Interviewer: The target is Bacillus subtilis YhcF, an uncharacterized HTH-type transcriptional regulator: MDNQFQSSKPIYLQIADQIFYRLVRKELLPGDKLPSVREMAIQTKVNPNTIQRTYSEMERLGIVETRRGQGTFIAEKAEIVDELKDKLTREVLEGFVKQMKELGLTKEEMLEGIKTFTEGG

The starting antibody Fv, numbered sequentially along each heavy (HC) and light (LC) chain, is: VH: QVQLVQSGAEVKKPGASVKVSCKASGYKLISHSINWVRQATGQGLEWMGWMRPFKGKTGYAQKFQGRVTMTRNTSISTAYMELSSLRSEDTAVYYCARRDFSLNFDQAYITEVWGQGTTVTVSS VL: QSVLTQPPSVSAAPGQKVTISCSGSSSNIGRNNVYWYQQLPGTAPKLLIYSNKYRASGIPDRFSGSKSGTSATLGITGLQTGDEADYYCGTYDSSINGYFVFGGGTKLTVL

Structure prediction before any mutation:
């Protein structure tokens, strides 16, 4: 995995986002095994301790489960993918609205802009 | 500060329907799944289903498939559970619940908020 | 019949330790995180333990959770009379499309 990380966001969050994106795109499925900490560290060129932190935080949130002697797996709950997609989508939308308000756009201007941009596309 | 306030007790006859409301305050309803759980007197907890408010998608336990409908009205921050073709066995307390977590990891806690429960009595 | 089996009741004296078991299968506890709930008389359930072993906010460290294979355990040390309640395990079950299921519940009596 050849990554360029943004300086404005902690590396361990960016690694988690990559995994979430693969889940939302269905490139990873519930029950799939993640690369080991060592394998992921090699793929991302990131310190293994940072990968370990990422996996541990995801386990605490119930997104993955570590099975002793077998590795770390995506949780097998029905709504995991859709729940994650909804949450990520809403975070993007909230950031968009905040930035547009900082530019002085009204709600009506935001809605019209999105409609025009997505329809012309 | 996050609260779920449910509608009041209902008495229904067999064959009727009941619609229980769950009003969210302290957060935007659209943000997280609402689960519905019931408990008959002296019995255990029984999971009924979830509803994701963003697009209204649902998942129902097999036992309730075909009789339950879970919906929401985001403009008034309220989720609903409707159970049709009521029987005496549906007499129970009905709870709504919300689970939250943060993708930011600096607050990597799971929290749950439960409504106070709505007693539904089905009798002739 | 719950797919998650709990003892119907347990009891112990104030100050003692008790454990509550939750037995499941490879389709539920064996692959999915376990949650524990406390229900005090006349109240809604409250989350105690999430993701097998993590305490919910405000839950004292005398409550603990663990899992091994297809079984999970809630431990309570330093029992207090206020701990007298019903306790439920819950988890997701892959054999029913990854939907949630509760255990049958365990009544804890503090004598």
């Amino acid at each position: 995995m050849d990554n360029q990380f943004q300086s404005s966001k902690p590396i361990y969050l960016q690694i988690a986002d990559q995994i979430f994106y693969r889940l939302v795109r269905k490139e990873l499925l519930p029950g799939d095994k993640l690369p080991s900490v060592r394998e992921m560290a090699i793929q991302t060129k990131v310190n293994p301790n940072t990968i370990q932190r990422t996996y541990s935080e995801m386990e605490r949130l119930g997104i993955v489960e570590t099975r002793r002697g077998q590795g770390t797996f995506i949780a097998e709950k029905a709504e995991i993918v859709d729940e994650l997609k909804d949450k990520l989508t809403r975070e993007v939308l909230e950031g968009f609205v905040k930035q547009m308000k900082e530019l002085g756009l009204t709600k009506e201007e935001m809605l019209e802009g999105i409609k025009t941009f997505t329809e012309g596309g | 500060q996050v609260q779920l306030v449910q509608s009041g007790a209902e008495v229904k006859k067999p064959g009727a329907s009941v619609k229980v409301s769950c009003k969210a305050s302290g957060y935007k309803l659209i943000s997280h799944s609402i689960n519905w759980v019931r408990q008959a007197t002296g019995q255990g907890l029984e999971w009924m289903g979830w509803m994701r408010p963003f697009k209204g998608k649902t998942g129902y336990a097999q036992k309730f498939q075909g009789r339950v409908t879970m919906t929401r009205n985001t403009s008034i921050s309220t989720a609903y559970m409707e159970l049709s073709s009521l029987r005496s066995e549906d007499t129970a307390v009905y709870y709504c619940a919300r689970r939250d977590f943060s993708l930011n990891f600096d607050q990597a806690y799971i929290t749950e908020v439960w409504g106070q429960g709505t007693t539904v009595t089905v009798s002739s | 019949q719950s797919v998650l089996t709990q003892p119907p009741s347990v009891s112990a004296a104030p100050g003692q330790k008790v454990t509550i078991s939750c037995s499941g299968s490879s389709s539920n506890i064996g692959r999915n995180n376990v949650y524990w709930y406390q229900q005090l008389p006349g109240t809604a359930p409250k989350l105690l333990i999430y993701s097998n072993k993590y305490r919910a906010s405000g839950i004292p460290d005398r409550f603990s959770g663990s899992k091994s294979g297809t079984s999970a355990t809630l431990g309570i040390t330093g029992l207090q009379t206020g701990d007298e309640a019903d306790y439920y395990c819950g988890t997701y079950d892959s054999s029913i499309n990854g939907y949630f299921v509760f255990g049958g519940g365990t009544k804890l009596t503090v004598l």

Designer: Every structure and binding outcome here is computed rather than measured.

Interviewer: Is the variant with HC F101Q, HC S102M and LC I29R going to bind worse?

Designer: No, about equally in the prediction, so the starting design remains the incumbent. HC Q101 keeps contact with target E83 but loses L61 and K87. HC M102 reaches target I63, I80, E83 and L84, so its longer nonpolar side chain may compensate for the missing ring.

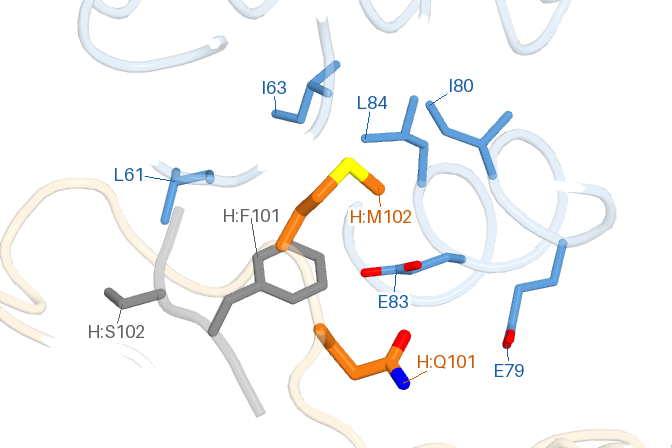
HC F101Q and S102M near target L61, I63, E83 and L84, with old side chains gray, new ones orange and target residues blue. In every panel, a dashed line is a polar contact in that particular model; some don't hold up in repeat predictions, and the text doesn't count them.

Interviewer: Do HC H32F, HC A108V and LC I96T reduce binding?

Designer: Yes, they reduce predicted binding. HC F32 gains packing against target E83, D86 and K87, and HC V108 against E57, R60 and L61. LC R31 loses its salt bridge to target E76, but the contacts don't clearly explain the decline.

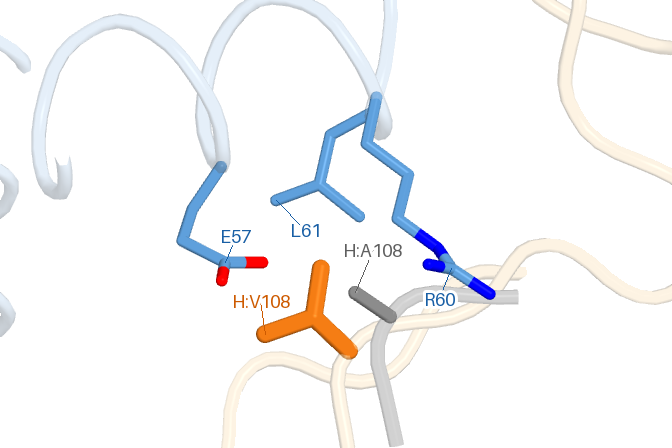
HC A108V beside target E57, R60 and L61.

Interviewer: Do HC I30T, R52Y and N104D make a better binder than the incumbent?

Designer: No, the two are predicted to be on par. HC R52Y trades a salt bridge with target D86 for a hydrogen bond to E83. HC K55 now pairs with that aspartate, perhaps covering the loss. The other mutated residues stay peripheral.

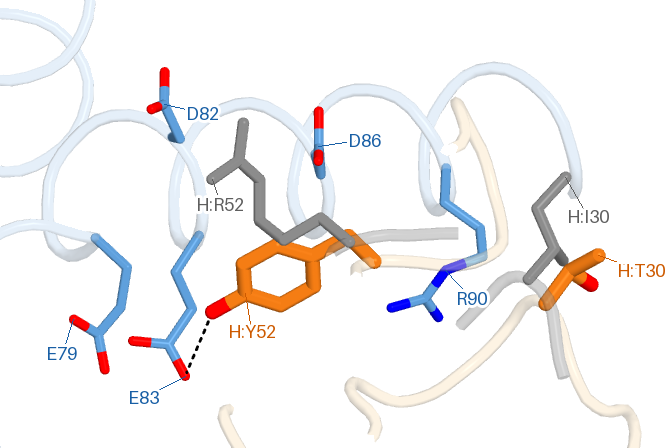
HC R52Y and I30T with target E79, E83, D86 and R90.

Interviewer: Do HC A108V, HC Y109E and LC N32L tend to improve or spoil binding?

Designer: They tend to spoil it in the model. HC V108 adds packing, but HC E109 gives up the tyrosine's contact with target R60, and LC L32 lacks the amide that bonded to the backbone of target E76. Either loss could matter, though the valine is also common to both poorer variants.

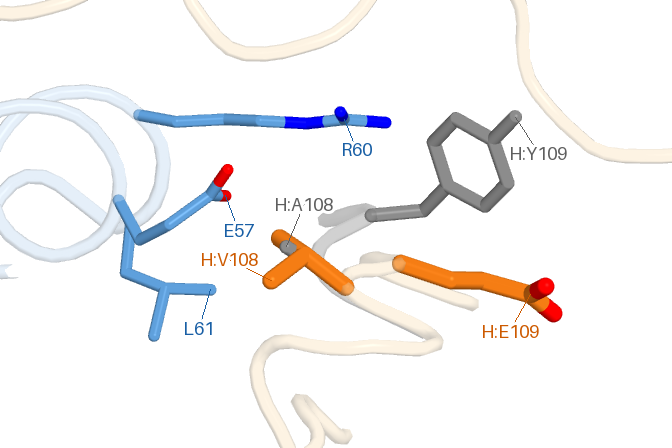
HC A108V and Y109E near target E57, R60 and L61.

Interviewer: True or false: the variant with HC K57N, LC N32H and LC G98Q binds less tightly than the incumbent.

Designer: True, it is predicted to bind far less tightly. LC H32 preserves the bond to target E76, but HC N57 loses the salt bridge to D82, and LC Q98 loses the backbone hydrogen bond to A78. Glycine may permit that close backbone approach, although its effect isn't isolated.

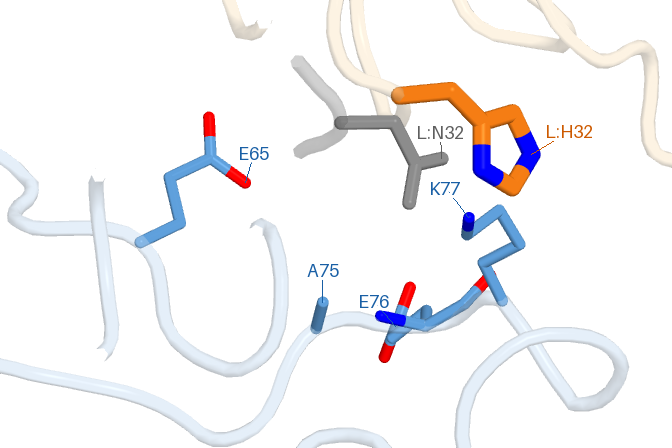
LC N32H among target E65, A75, E76 and K77.

Interviewer: Is the variant with HC R52K, HC L103Y and LC R31H going to bind worse?

Designer: No, modelled binding is about equal. HC K52 pairs with target D82 instead of D86. HC Y103 leaves target F20 and K87 for L13, L61 and L84, and hydrogen-bonds to D17. LC H31 holds target E76 through a backbone bond instead of a salt bridge. These exchanges seem to balance.

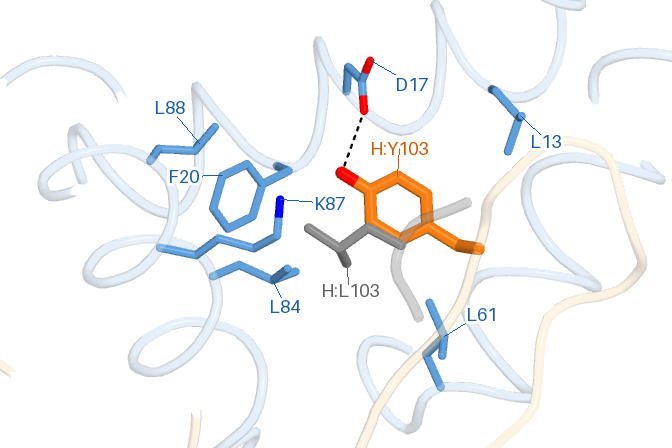
HC L103Y with target L13, D17, F20, L61 and L84.

Interviewer: Do HC K57S, HC L103I and LC N33S reduce binding?

Designer: No, they increase predicted binding, and this variant becomes the incumbent. HC I103 keeps target F20 and K87 and adds the nonpolar L88. LC S33 hydrogen-bonds to target E65, which asparagine only grazed, and LC N52 joins it. The salt bridge from HC K57 to target D82 disappears, so it seems dispensable.

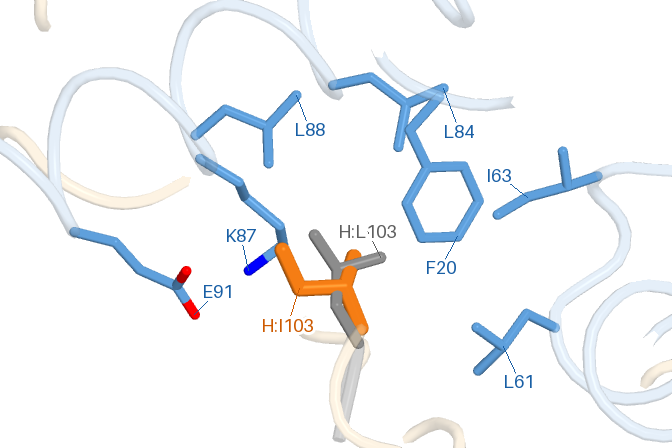
HC L103I beside target F20, K87 and L88.

Interviewer: Do HC L29F, HC I110F and LC I96L make a better binder than this incumbent?

Designer: No, they come out on par in the prediction and aren't kept. HC F110 only brushes target L61, where isoleucine packed, and neither of the other positions makes lasting contact.

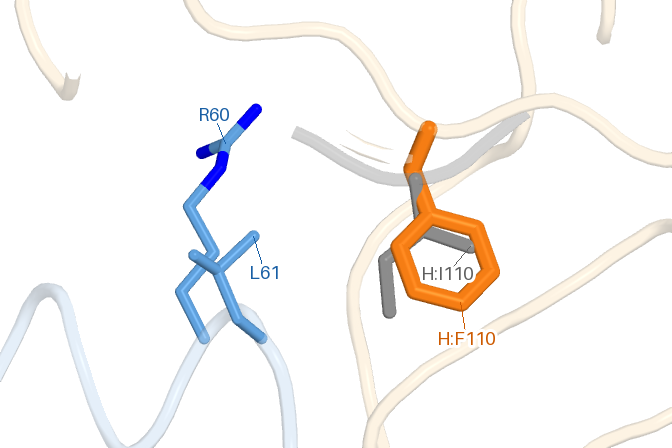
HC I110F near target R60 and L61.

Interviewer: Do HC R52K, HC F105R and LC N32I improve or spoil binding?

Designer: They are expected to spoil it. HC F105 lay against a largely nonpolar target patch including Y12, L13, A16, F20 and L61. Arginine instead contacts target S8, P10, Y12 and R53, and the pose shifts, suggesting that charge suits the patch poorly. HC K52 also loses the salt bridge to target D86, and LC I32 the hydrogen bond to E76.

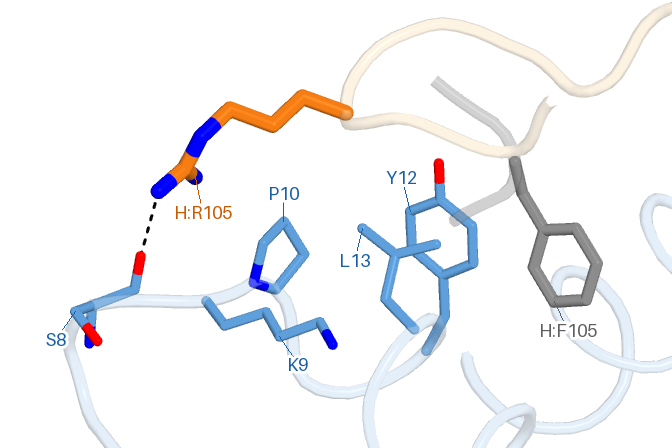
HC F105R with target S8, P10, Y12 and L13.

Interviewer: True or false: HC I103L, HC I110F and LC S33N weaken binding.

Designer: True, though the predicted drop is slight. HC L103 and F110 retain the packing of the residues they replace. LC N33 bonds to the backbone of target V64 instead of to E65, and HC Y109 loses target E57, so altered polar contacts may contribute.

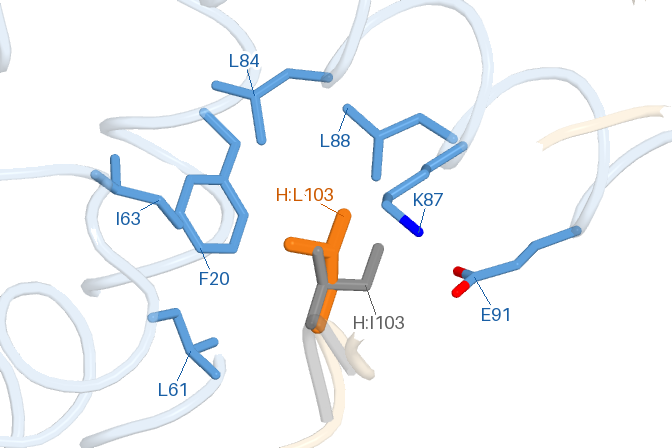
HC I103L among target F20, L84, K87 and L88.

Interviewer: Is the variant with HC S31D, HC I110F and LC N97G going to bind worse?

Designer: No, slightly better by prediction, making it the incumbent. HC D31 and F110 have looser contact than before with target R90 and L61, respectively, and LC G97 only skims A78. The gain may come from placing a negative charge near that arginine, or from new hydrogen bonds joining HC D106 to target Y12 and LC S94 to target E76.

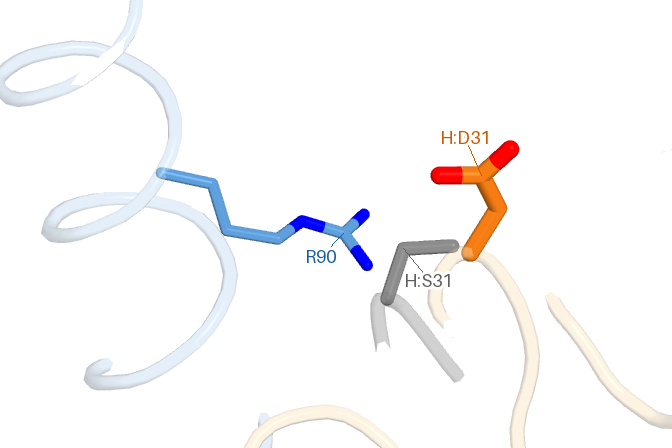
HC S31D beside target R90.

Interviewer: Do HC W50R, I103Q and F105H reduce binding?

Designer: Yes, predicted binding falls sharply. HC R50 gains a salt bridge to target E79, but HC Q103 loses target F20, K87 and L88, HC H105 abandons the phenylalanine's nonpolar contacts, and the pose shifts. Making both hydrophobic residues polar is a plausible cause.

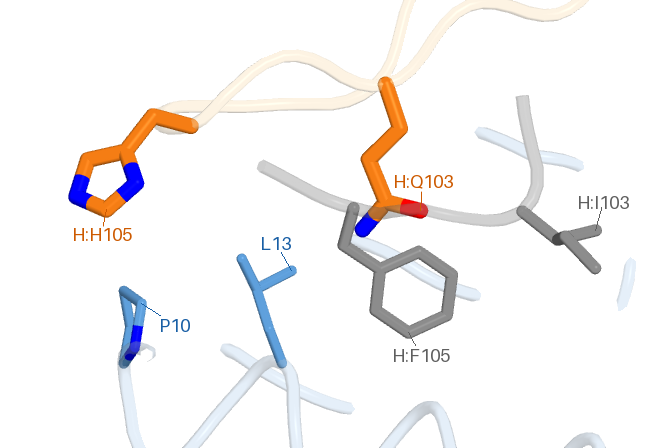
HC F105H and I103Q near target P10 and L13.

Interviewer: Do HC S57K, F101L and I103L make a better binder than the incumbent?

Designer: No, a poorer one in the model. HC K57 regains its salt bridge to target D82, and both leucines keep their predecessors' partners. HC D100 loses its salt bridge to target K87, but the contacts offer no firm explanation.

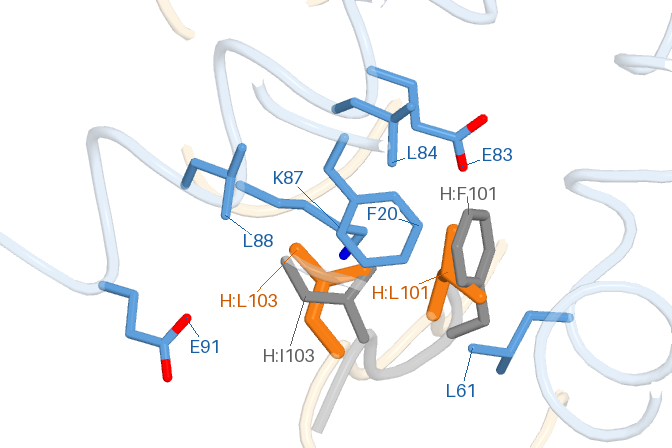
HC I103L and F101L with target F20, L61, E83, K87 and L88.

Interviewer: Do HC H32Y, HC D100P and LC F100Y tend to improve or spoil binding?

Designer: They improve computed binding and are carried forward. None of the new residues holds the target steadily, and proline gives up the salt bridge to target K87. HC I103 moves onto target D86 and R90, while HC F101 releases E83 and K87. Proline may reshape the loop favorably, but no single mutation can be credited.

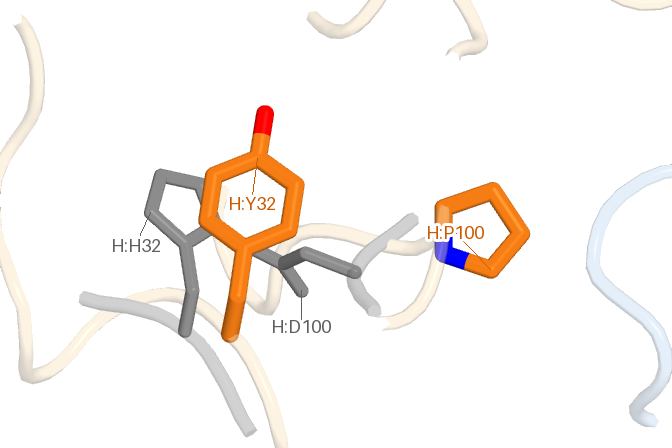
HC D100P and H32Y, with no target residue close enough to draw.

Interviewer: True or false: the variant with HC W50N, HC F110D and LC S51W binds less tightly than the incumbent.

Designer: True, far less tightly in the prediction. HC N50 loses the tryptophan's packing against target E79 and D82, and HC D110 loses R60 and L61. LC W51 spreads across target E59 to G62 but sacrifices serine's hydrogen bond to the R60 backbone. Its bulk apparently cannot offset those losses.

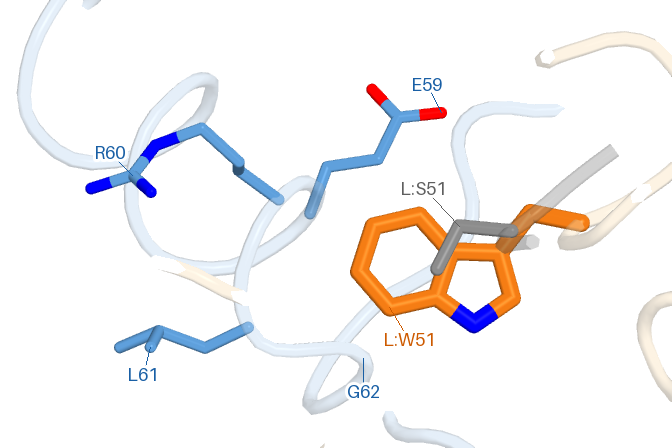
LC S51W beside target E59, R60, L61 and G62.

Interviewer: Which design is best overall?

Designer: The incumbent carrying HC S31D, H32Y, K57S, D100P, L103I and I110F, with LC N33S, N97G and F100Y. It is predicted to bind far better than the start, with a confidently modelled interface: VH: QVQLVQSGAEVKKPGASVKVSCKASGYKLIDYSINWVRQATGQGLEWMGWMRPFKGSTGYAQKFQGRVTMTRNTSISTAYMELSSLRSEDTAVYYCARRPFSINFDQAYFTEVWGQGTTVTVSS VL: QSVLTQPPSVSAAPGQKVTISCSGSSSNIGRNSVYWYQQLPGTAPKLLIYSNKYRASGIPDRFSGSKSGTSATLGITGLQTGDEADYYCGTYDSSIGGYYVFGGGTKLTVL

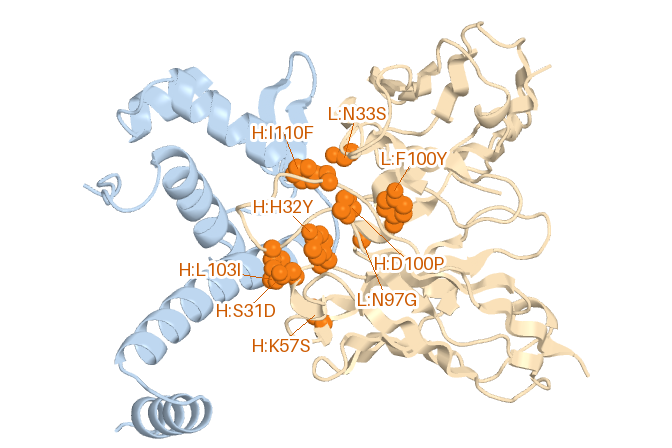
The final complex, with the target pale blue, the binder pale orange and mutated side chains as orange spheres.

Interviewer: What does this target want from a binder?

Designer: The predictions favor hydrophobic side chains against its helices: HC F105 on target F20 and K87, HC I103 and F54 around D86 and R90, HC F101 and F110 on L61, and HC W50 on E79 and D82. Complementary charges accompany them, with HC D31 pairing with target R90 and HC R52 with target D86.

On the light chain, they favor small residues that make hydrogen bonds: LC S33 to target E65, and LC N32, S51 and G98 to the target backbone at E76, R60 and A78, respectively.

Because mutations come in groups, individual preferences remain inferences. Still, the predictions argue against polar replacements for HC F105, glutamine at HC 103, aspartate at HC 110, removing HC W50, and nonpolar replacements for LC N32. An added salt bridge does not reliably improve predicted binding.